Target, a GrpB family protein from Alphaproteobacteria: MPLTSPIKPYDPTWPQQYAAEEARLKPVFGLALIGIHHVGSTAIPDLAAKAEIDVLAVVNSDGGLEGWSRSLVALGYRRGSDLSPGHHFFKRDVGGARTHKLHVCLDGHGQIARMLRFRDHLRRHAEDRLKYQELKLRLESENSSGIQQYLIAKDPFIQDILANPD

Starting design, a 75-residue minibinder: QEEEEEAEEEEMELSEEMQEILAAAENMSFDAKLALRRMLREMKARSSNPEFYEDLLDALEMMMDYQAAEELVSQ

The binder presented three helices. Its first reached the target's Ser81–Ser84 loop and Phe157, and its second met hydrophobic target residues such as Leu139 and Ile152. Its third ran from the target's basic Arg78, Lys91 and Arg98 past Arg114 to the aromatic Phe118 and Tyr132. All structures and effects on binding described here were computed, not measured.

## Step 1: positions 24, 26 and 47

The binder received Ala24→Val, Glu26→Gln and Ser47→Tyr. In helix 1, Ala24 had rested on target Phe157 and Glu26 had paired with target Arg114, while loop residue Ser47 had no lasting partner. The variant ranked far lower, with no reliable pose. Lost charge or added bulk may have contributed.

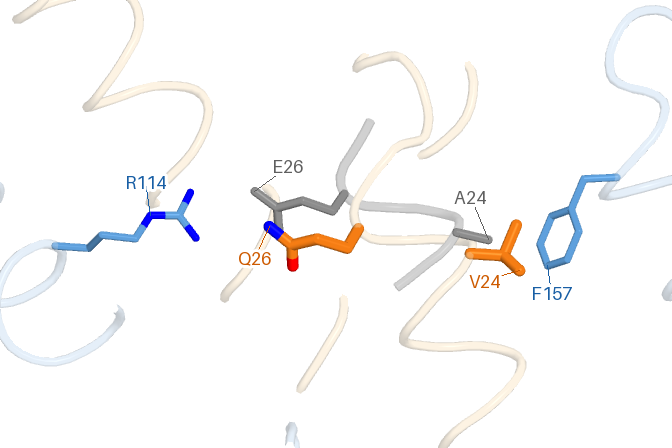
Ala24→Val and Glu26→Gln near target Arg114 and Phe157, with old side chains gray, new ones orange and target residues blue. In every panel, a dashed line is a polar contact in that particular model; some don't hold up in repeat predictions, and the text doesn't count them.

## Step 2: positions 32, 69 and 72

Next came Ala32→Trp in helix 2, with Ala69→Trp and Leu72→Gln in helix 3. Ala32 had grazed target Ile152, Ala69 had faced target Phe118, and Leu72 had lain against target Asp128, Lys131 and Tyr132. The set underperformed badly in silico and could not be placed with confidence. Tryptophan may have overfilled a space suited to alanine.

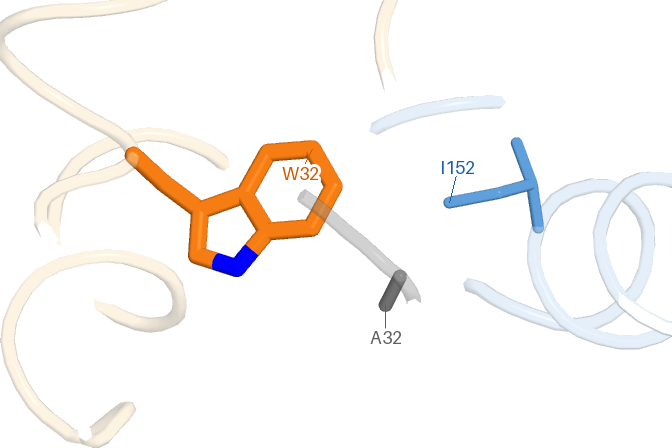
Ala32→Trp near target Ile152, with the variant laid onto the earlier pose.

## Step 3: positions 22, 64 and 72

This step combined Leu22→Tyr, Met64→Phe and Leu72→Met. Leu22 had contacted target Leu83, Met64 had lacked a steady partner, and Leu72 had spanned target Asp128, Lys131 and Tyr132. The design came out far behind in the prediction. Tyr22 kept Leu83 and Phe64 reached target Leu139, but Met72 held only Tyr132. Binder Glu51 and Asp55 also lost contacts with target Lys91 and Phe89, respectively, suggesting a less well seated helix 3.

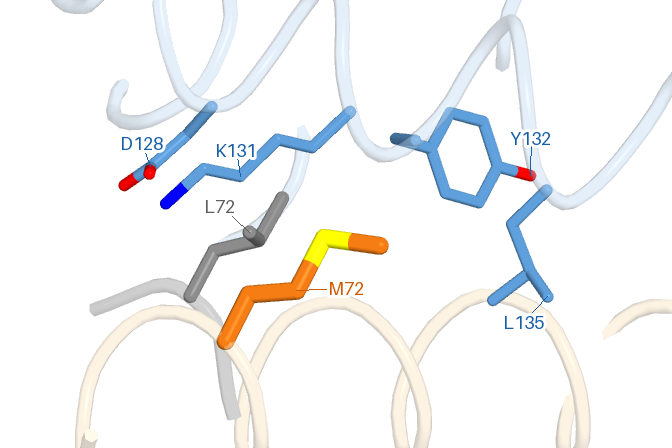
Leu72→Met beside target Asp128, Lys131, Tyr132 and Leu135.

## Step 4: positions 19, 30, 52 and 72

The replacements were Gln19→Asn, Phe30→Gln, Phe52→Tyr and Leu72→Tyr. Gln19 had touched target Asp82 and Ser84, Phe30 had covered target Leu139, Phe52 had brushed target Ser81, and Leu72 had occupied its patch by target Tyr132. The combination was computed to be strongly unfavorable, and its pose was uncertain. Polar glutamine was plausibly a poor partner for Leu139.

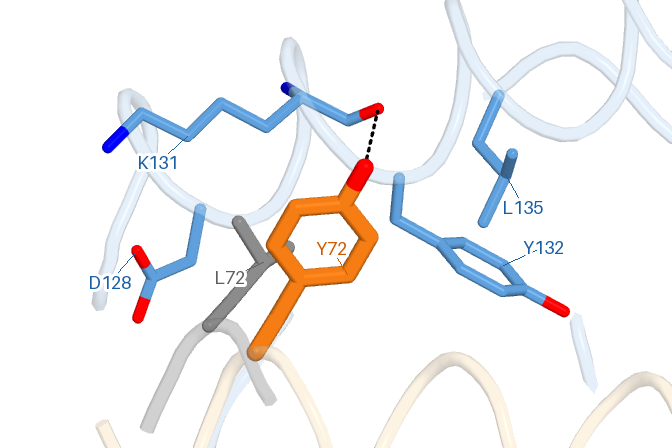
Leu72→Tyr beside target Asp128, Lys131, Tyr132 and Leu135.

## Step 5: positions 19, 20, 30 and 41

Gln19→Leu, Glu20→Val, Phe30→Trp and Arg41→Glu were tried together. Gln19 had met target Asp82 and Ser84, Glu20 target Phe157, and Phe30 target Leu139; Arg41 had skimmed target Thr4 and Glu140. The variant ranked lower. Leu19 added target Leu83 and Trp30 retained Leu139, but Val20 left Phe157 and Glu41 only grazed target Leu3. Losing the Phe157 contact may have offset any gain.

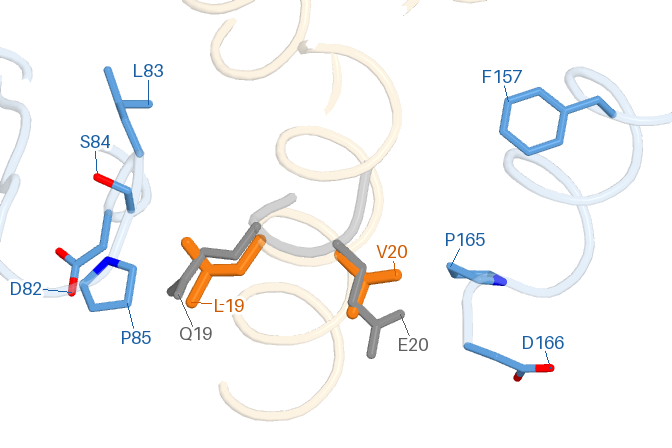
Gln19→Leu and Glu20→Val with target Asp82, Leu83, Ser84 and Phe157.

## Step 6: positions 30, 34, 54 and 68

Here the binder took Phe30→Ala, Leu34→Arg, Glu54→Ala and Ala68→Gln. Phe30 and Leu34 had shared target Leu139, Glu54 had paired with target Arg98, and Ala68 had lightly touched target Tyr132 and Leu135. The prediction put this design far behind, without a dependable pose. Removing both hydrophobic partners of Leu139 along with a salt bridge was a likely cause.

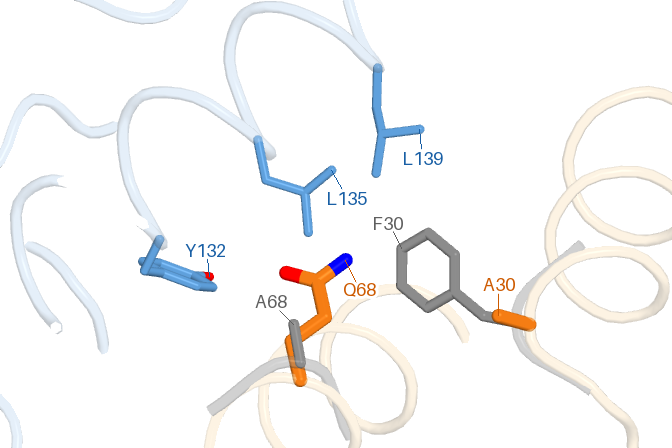
Ala68→Gln and Phe30→Ala near target Tyr132, Leu135 and Leu139.

## Step 7: positions 34, 61, 66 and 73

This step introduced Leu34→Ile, Glu61→Val, Tyr66→Arg and Val73→Lys. Leu34 had contacted target Leu139, and Glu61 had paired with target Lys50. Tyr66 had lain across target Arg114, Met115 and Phe118, and Val73 against target His121. The variant underperformed by a wide margin in silico, and no trustworthy pose emerged. Arg66 would have brought positive charge beside Arg114, possibly causing repulsion.

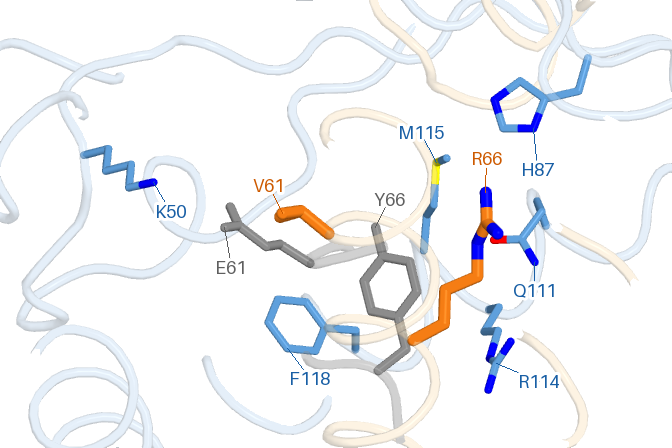
Tyr66→Arg and Glu61→Val, laid onto the earlier pose, near target Lys50, Arg114, Met115 and Phe118.

## Step 8: positions 14, 21, 55 and 58

Helix 1 received Leu14→Ile and Ile21→Val, and helix 3 Asp55→Gln and Asp58→Gln. Leu14 had brushed target Ser81, and Ile21 had met target Ile161. Asp55 had touched target Phe89 and paired with target Lys91; Asp58 had paired with target Arg98, despite lying near target Glu52. The result ranked much lower and had no convincing pose. Neutralizing two acids probably cost attraction to this basic patch.

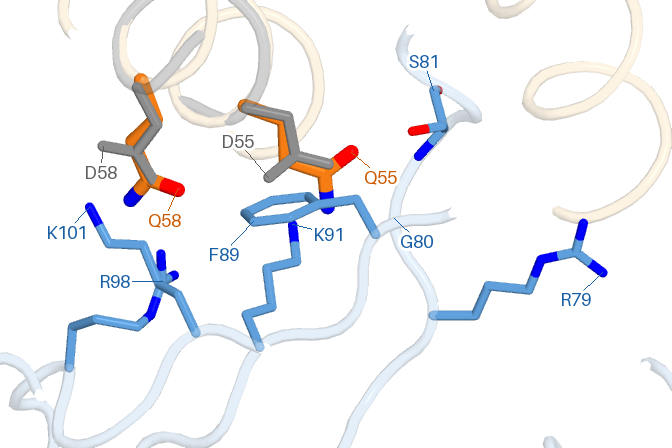
Asp55→Gln and Asp58→Gln, laid onto the earlier pose, near target Phe89, Lys91, Arg98 and Lys101.

## Step 9: positions 28, 65 and 67

The replacements were Met28→Arg, Asp65→Arg and Gln67→Phe. Loop residue Met28 had grazed target Ile152 and Ile158, and Gln67 target Arg114. Asp65 had hydrogen-bonded to target Tyr132 and paired with target Lys136. Computation found the set highly unfavorable and left its placement unresolved. Arginine at 65 may have been too large, or repelled by Lys136.

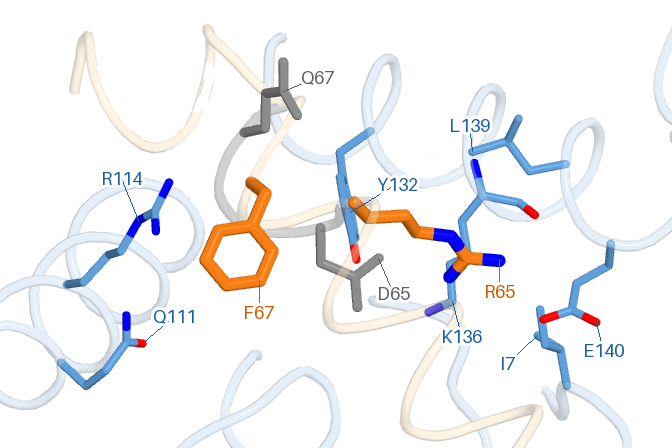
Asp65→Arg and Gln67→Phe, laid onto the earlier pose, near target Arg114, Tyr132 and Lys136.

## Step 10: positions 41, 66 and 73

Still from the starting sequence came Arg41→Ile, Tyr66→Glu and Val73→Lys. Arg41 had skimmed target Thr4 and Glu140, Tyr66 had covered target Arg114, Met115 and Phe118, and Val73 had met target His121. The variant outperformed the start in silico and became the working design.

Ile41 settled against target Leu3. Glu66 formed a salt bridge with Arg114 and a hydrogen bond to target Gln111, while Lys73 kept His121 but approached the like-charged target Arg117. Binder Glu26 and Glu70 both released Arg114, Glu70 turning to Arg117, and binder Asp58 gained target Lys101. Together with step 7, which also carried Lys73, this suggested that position 66 suited an acid, although no replacement was isolated.

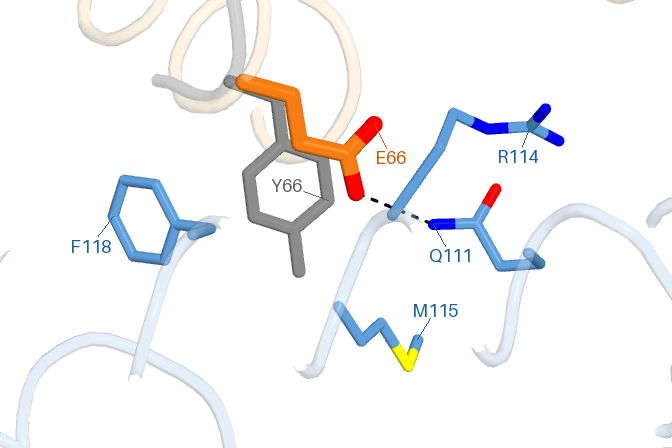
Tyr66→Glu with target Gln111, Arg114, Met115 and Phe118.

## Step 11: positions 19, 44, 65 and 72

The working design received Gln19→Ile, Lys44→Met, Asp65→Ala and Leu72→Ile. In that model, Gln19 had touched target Asp82, Leu83 and Ser84, Lys44 target Leu3, and Leu72 target Lys131 and Tyr132. Asp65 had contacted target Phe118, hydrogen-bonded to Tyr132 and paired with target Lys136. The variant came out ahead in the prediction, and all four replacements entered the working design.

Ile19 exchanged Leu83 for target Pro85, Met44 stayed on Leu3, and Ile72 added target Asp128. Ala65 kept both aromatic neighbors while surrendering its polar bonds. Binder Ser15 gained a hydrogen bond to the backbone of Asp82. Nonpolar side chains may have fitted these surfaces better, with less cost for shedding water, but the credit belonged to the set.

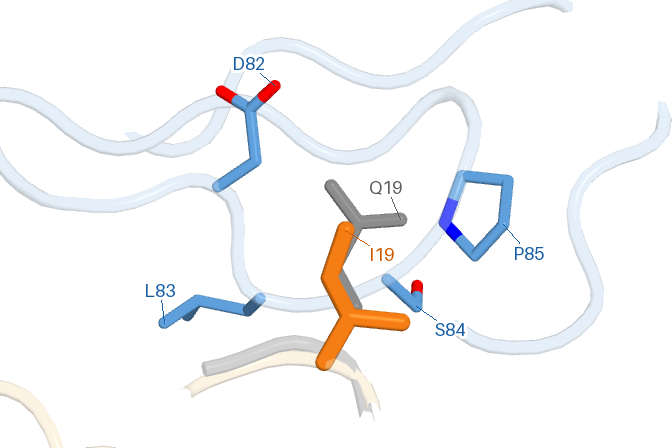
Gln19→Ile against target Asp82, Leu83, Ser84 and Pro85.

## Step 12: positions 21, 35 and 51

Ile21→Ala, Ala35→Trp and Glu51→Gln followed. Ile21 had lightly touched target Phe157 and Ile161, Ala35 had rested on target Ile152, and Glu51 had bridged target Arg78 and Lys91. The design ranked lower than the working design. Ala21 kept its faint contacts, Trp35 found no stable partner, and Gln51 held only a hydrogen bond to Arg78. Binder Asp55 also lost packing against Lys91. Tryptophan was perhaps too bulky to sit against Ile152.

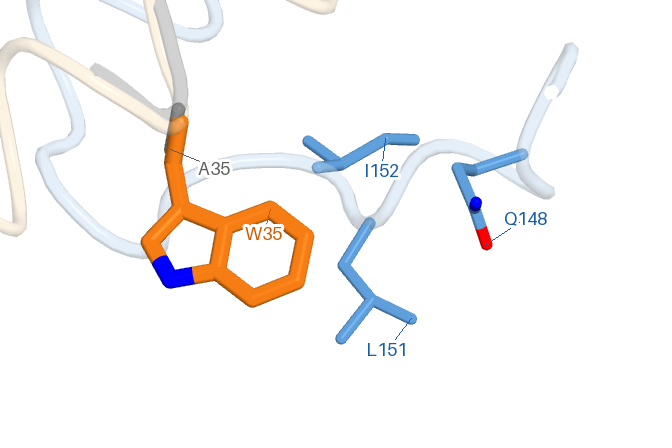
Ala35→Trp near target Gln148, Leu151 and Ile152.

## Step 13: positions 30, 46 and 51

This step made Phe30→Tyr, Arg46→Glu and Glu51→Asp. Phe30 had covered target Leu139, Arg46 had lacked a regular partner, and Glu51 had bridged target Arg78 and Lys91. The variant came out level in the prediction and was not kept. Tyr30 retained Leu139 and added target Leu135, Asp51 preserved both salt bridges, and Glu46 remained unengaged. The interface chemistry was largely conserved, which probably explained the tie.

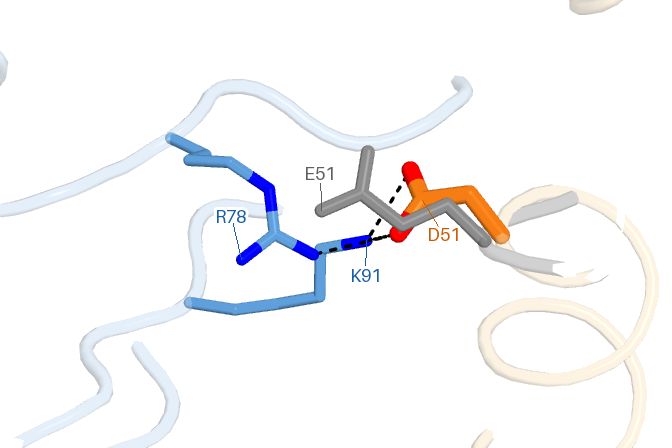
Glu51→Asp with target Arg78 and Lys91.

## Step 14: positions 14, 32 and 61

The binder took Leu14→Pro, Ala32→Val and Glu61→Asp. Leu14 had brushed target Ser81, Ala32 had brushed target Asp155 and Ile158, and Glu61 had paired with target Lys50. The set was computed to be roughly neutral, leaving the working design unchanged. Pro14 still grazed Ser81, Val32 grazed target Ile152, and binder Met39 lost target Ile158. The shorter Asp61 scarcely reached Lys50, so that salt bridge seemed dispensable.

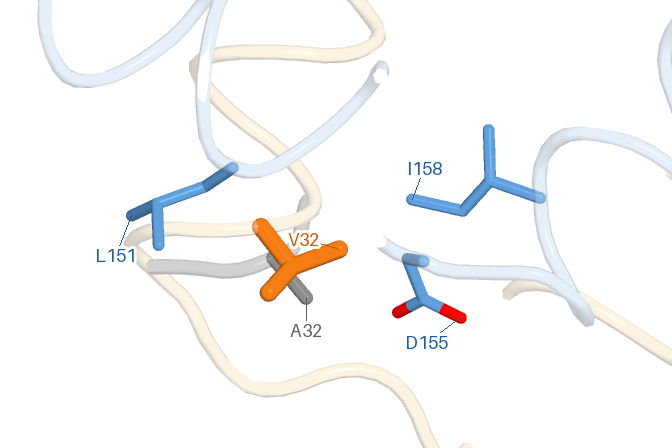
Ala32→Val near target Leu151, Asp155 and Ile158.

## Step 15: positions 22, 37, 38 and 55

The replacements were Leu22→Asp, Arg37→Asn, Arg38→His and Asp55→Gln. Leu22 had contacted target Leu83, Arg37 had paired with target Glu140, and Arg38 had lain on target Gln148. Asp55 had engaged target Phe89, Lys91 and the backbone of Ser81. The variant ranked far lower, with no credible pose. It forfeited two salt bridges and put a charge against a leucine, any of which could have mattered.

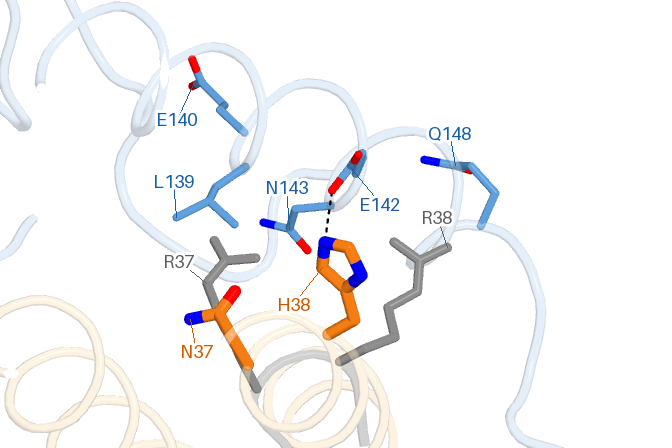
Arg38→His and Arg37→Asn near target Leu139, Glu140 and Gln148.

## Step 16: positions 25, 32, 41 and 61

Ala25→Leu, Ala32→Tyr, Ile41→Val and Glu61→Gln were combined. Ala25 had met target Phe157, Ala32 had skimmed target Asp155 and Ile158, Ile41 had met target Leu3, and Glu61 had paired with target Lys50. The design performed about equally in silico and was not adopted. Tyr32 lay against target Ile152 and Ile158 and hydrogen-bonded to Asp155, showing room for a ring there. The other three positions lost their steady contacts, and binder Met39 shifted partners, so gains and losses may have cancelled.

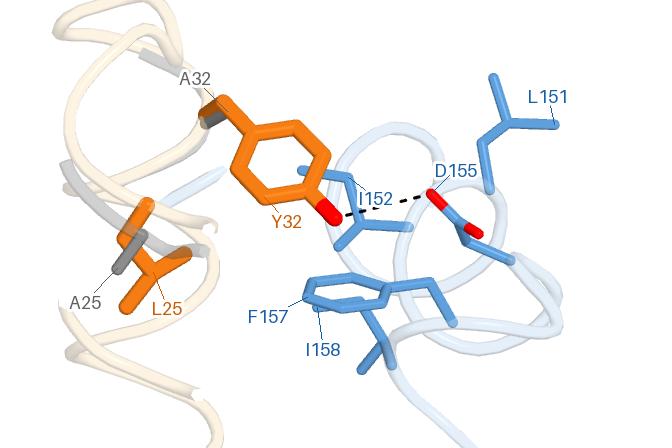
Ala32→Tyr and Ala25→Leu near target Ile152, Asp155, Phe157 and Ile158.

## Step 17: positions 34, 49 and 51

This step brought Leu34→Phe, Asn49→Gln and Glu51→Ala. Leu34 had contacted target Leu139, loop residue Asn49 had lacked a steady partner, and Glu51 had bridged target Arg78 and Lys91. The variant ranked about the same and was not carried forward. Phe34 kept Leu139, Gln49 stayed unengaged, and Ala51 merely grazed Lys91. The salt bridges at 51 thus appeared expendable, making their loss a weak explanation for step 12.

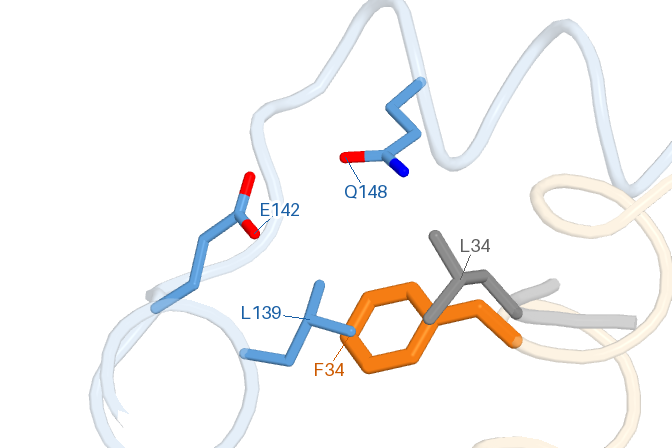
Leu34→Phe near target Leu139, Glu142 and Gln148.

## The resulting design

The best design carried the seven replacements from steps 10 and 11. It ranked far higher than the start, with a confidently predicted interface.

Final sequence: QEEEEEAEEEEMELSEEMIEILAAAENMSFDAKLALRRMLIEMMARSSNPEFYEDLLDALEMMMAEQAAEEIKSQ

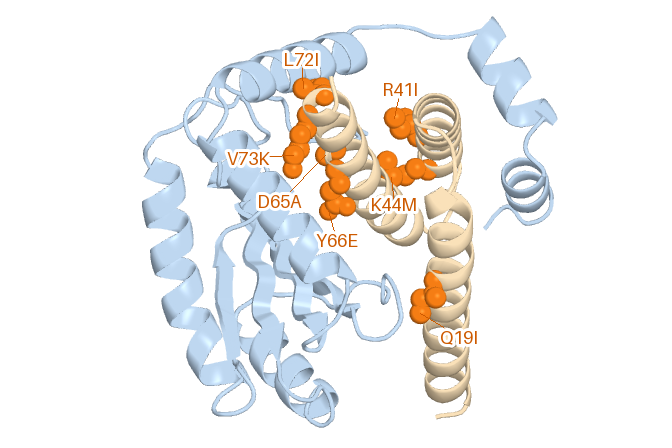
The final complex, with the target pale blue, the binder pale orange and side chains that differ from the start as orange spheres.

## What the predictions favor

Because replacements came in groups, these preferences are inferences. The predictions favor acids at binder positions 54, 55 and 58, facing target Lys91, Arg98 and Lys101, and at 66 and 70, facing target Arg114 and Arg117. The acids at 51 and 61 appeared optional.

Elsewhere they favor nonpolar side chains of fitting size: Ile19 and Leu22 on the target's Asp82–Pro85 loop, Phe or Tyr at 30 and Leu or Phe at 34 on target Leu139, and Ile41 and Met44 on target Leu3. Binder Leu36 and Met39 covered the patch around target Ile158 and Ile161, though neither was varied. Alanine suited 35, against target Ile152, and 65 and 69, against target Phe118, with Ile72 beside target Tyr132.

The predictions argue against arginine at binder positions 65 and 66, tryptophan at 35 and 69, strongly polar side chains at 22, 30 and 34, and removing the charge of Asp55.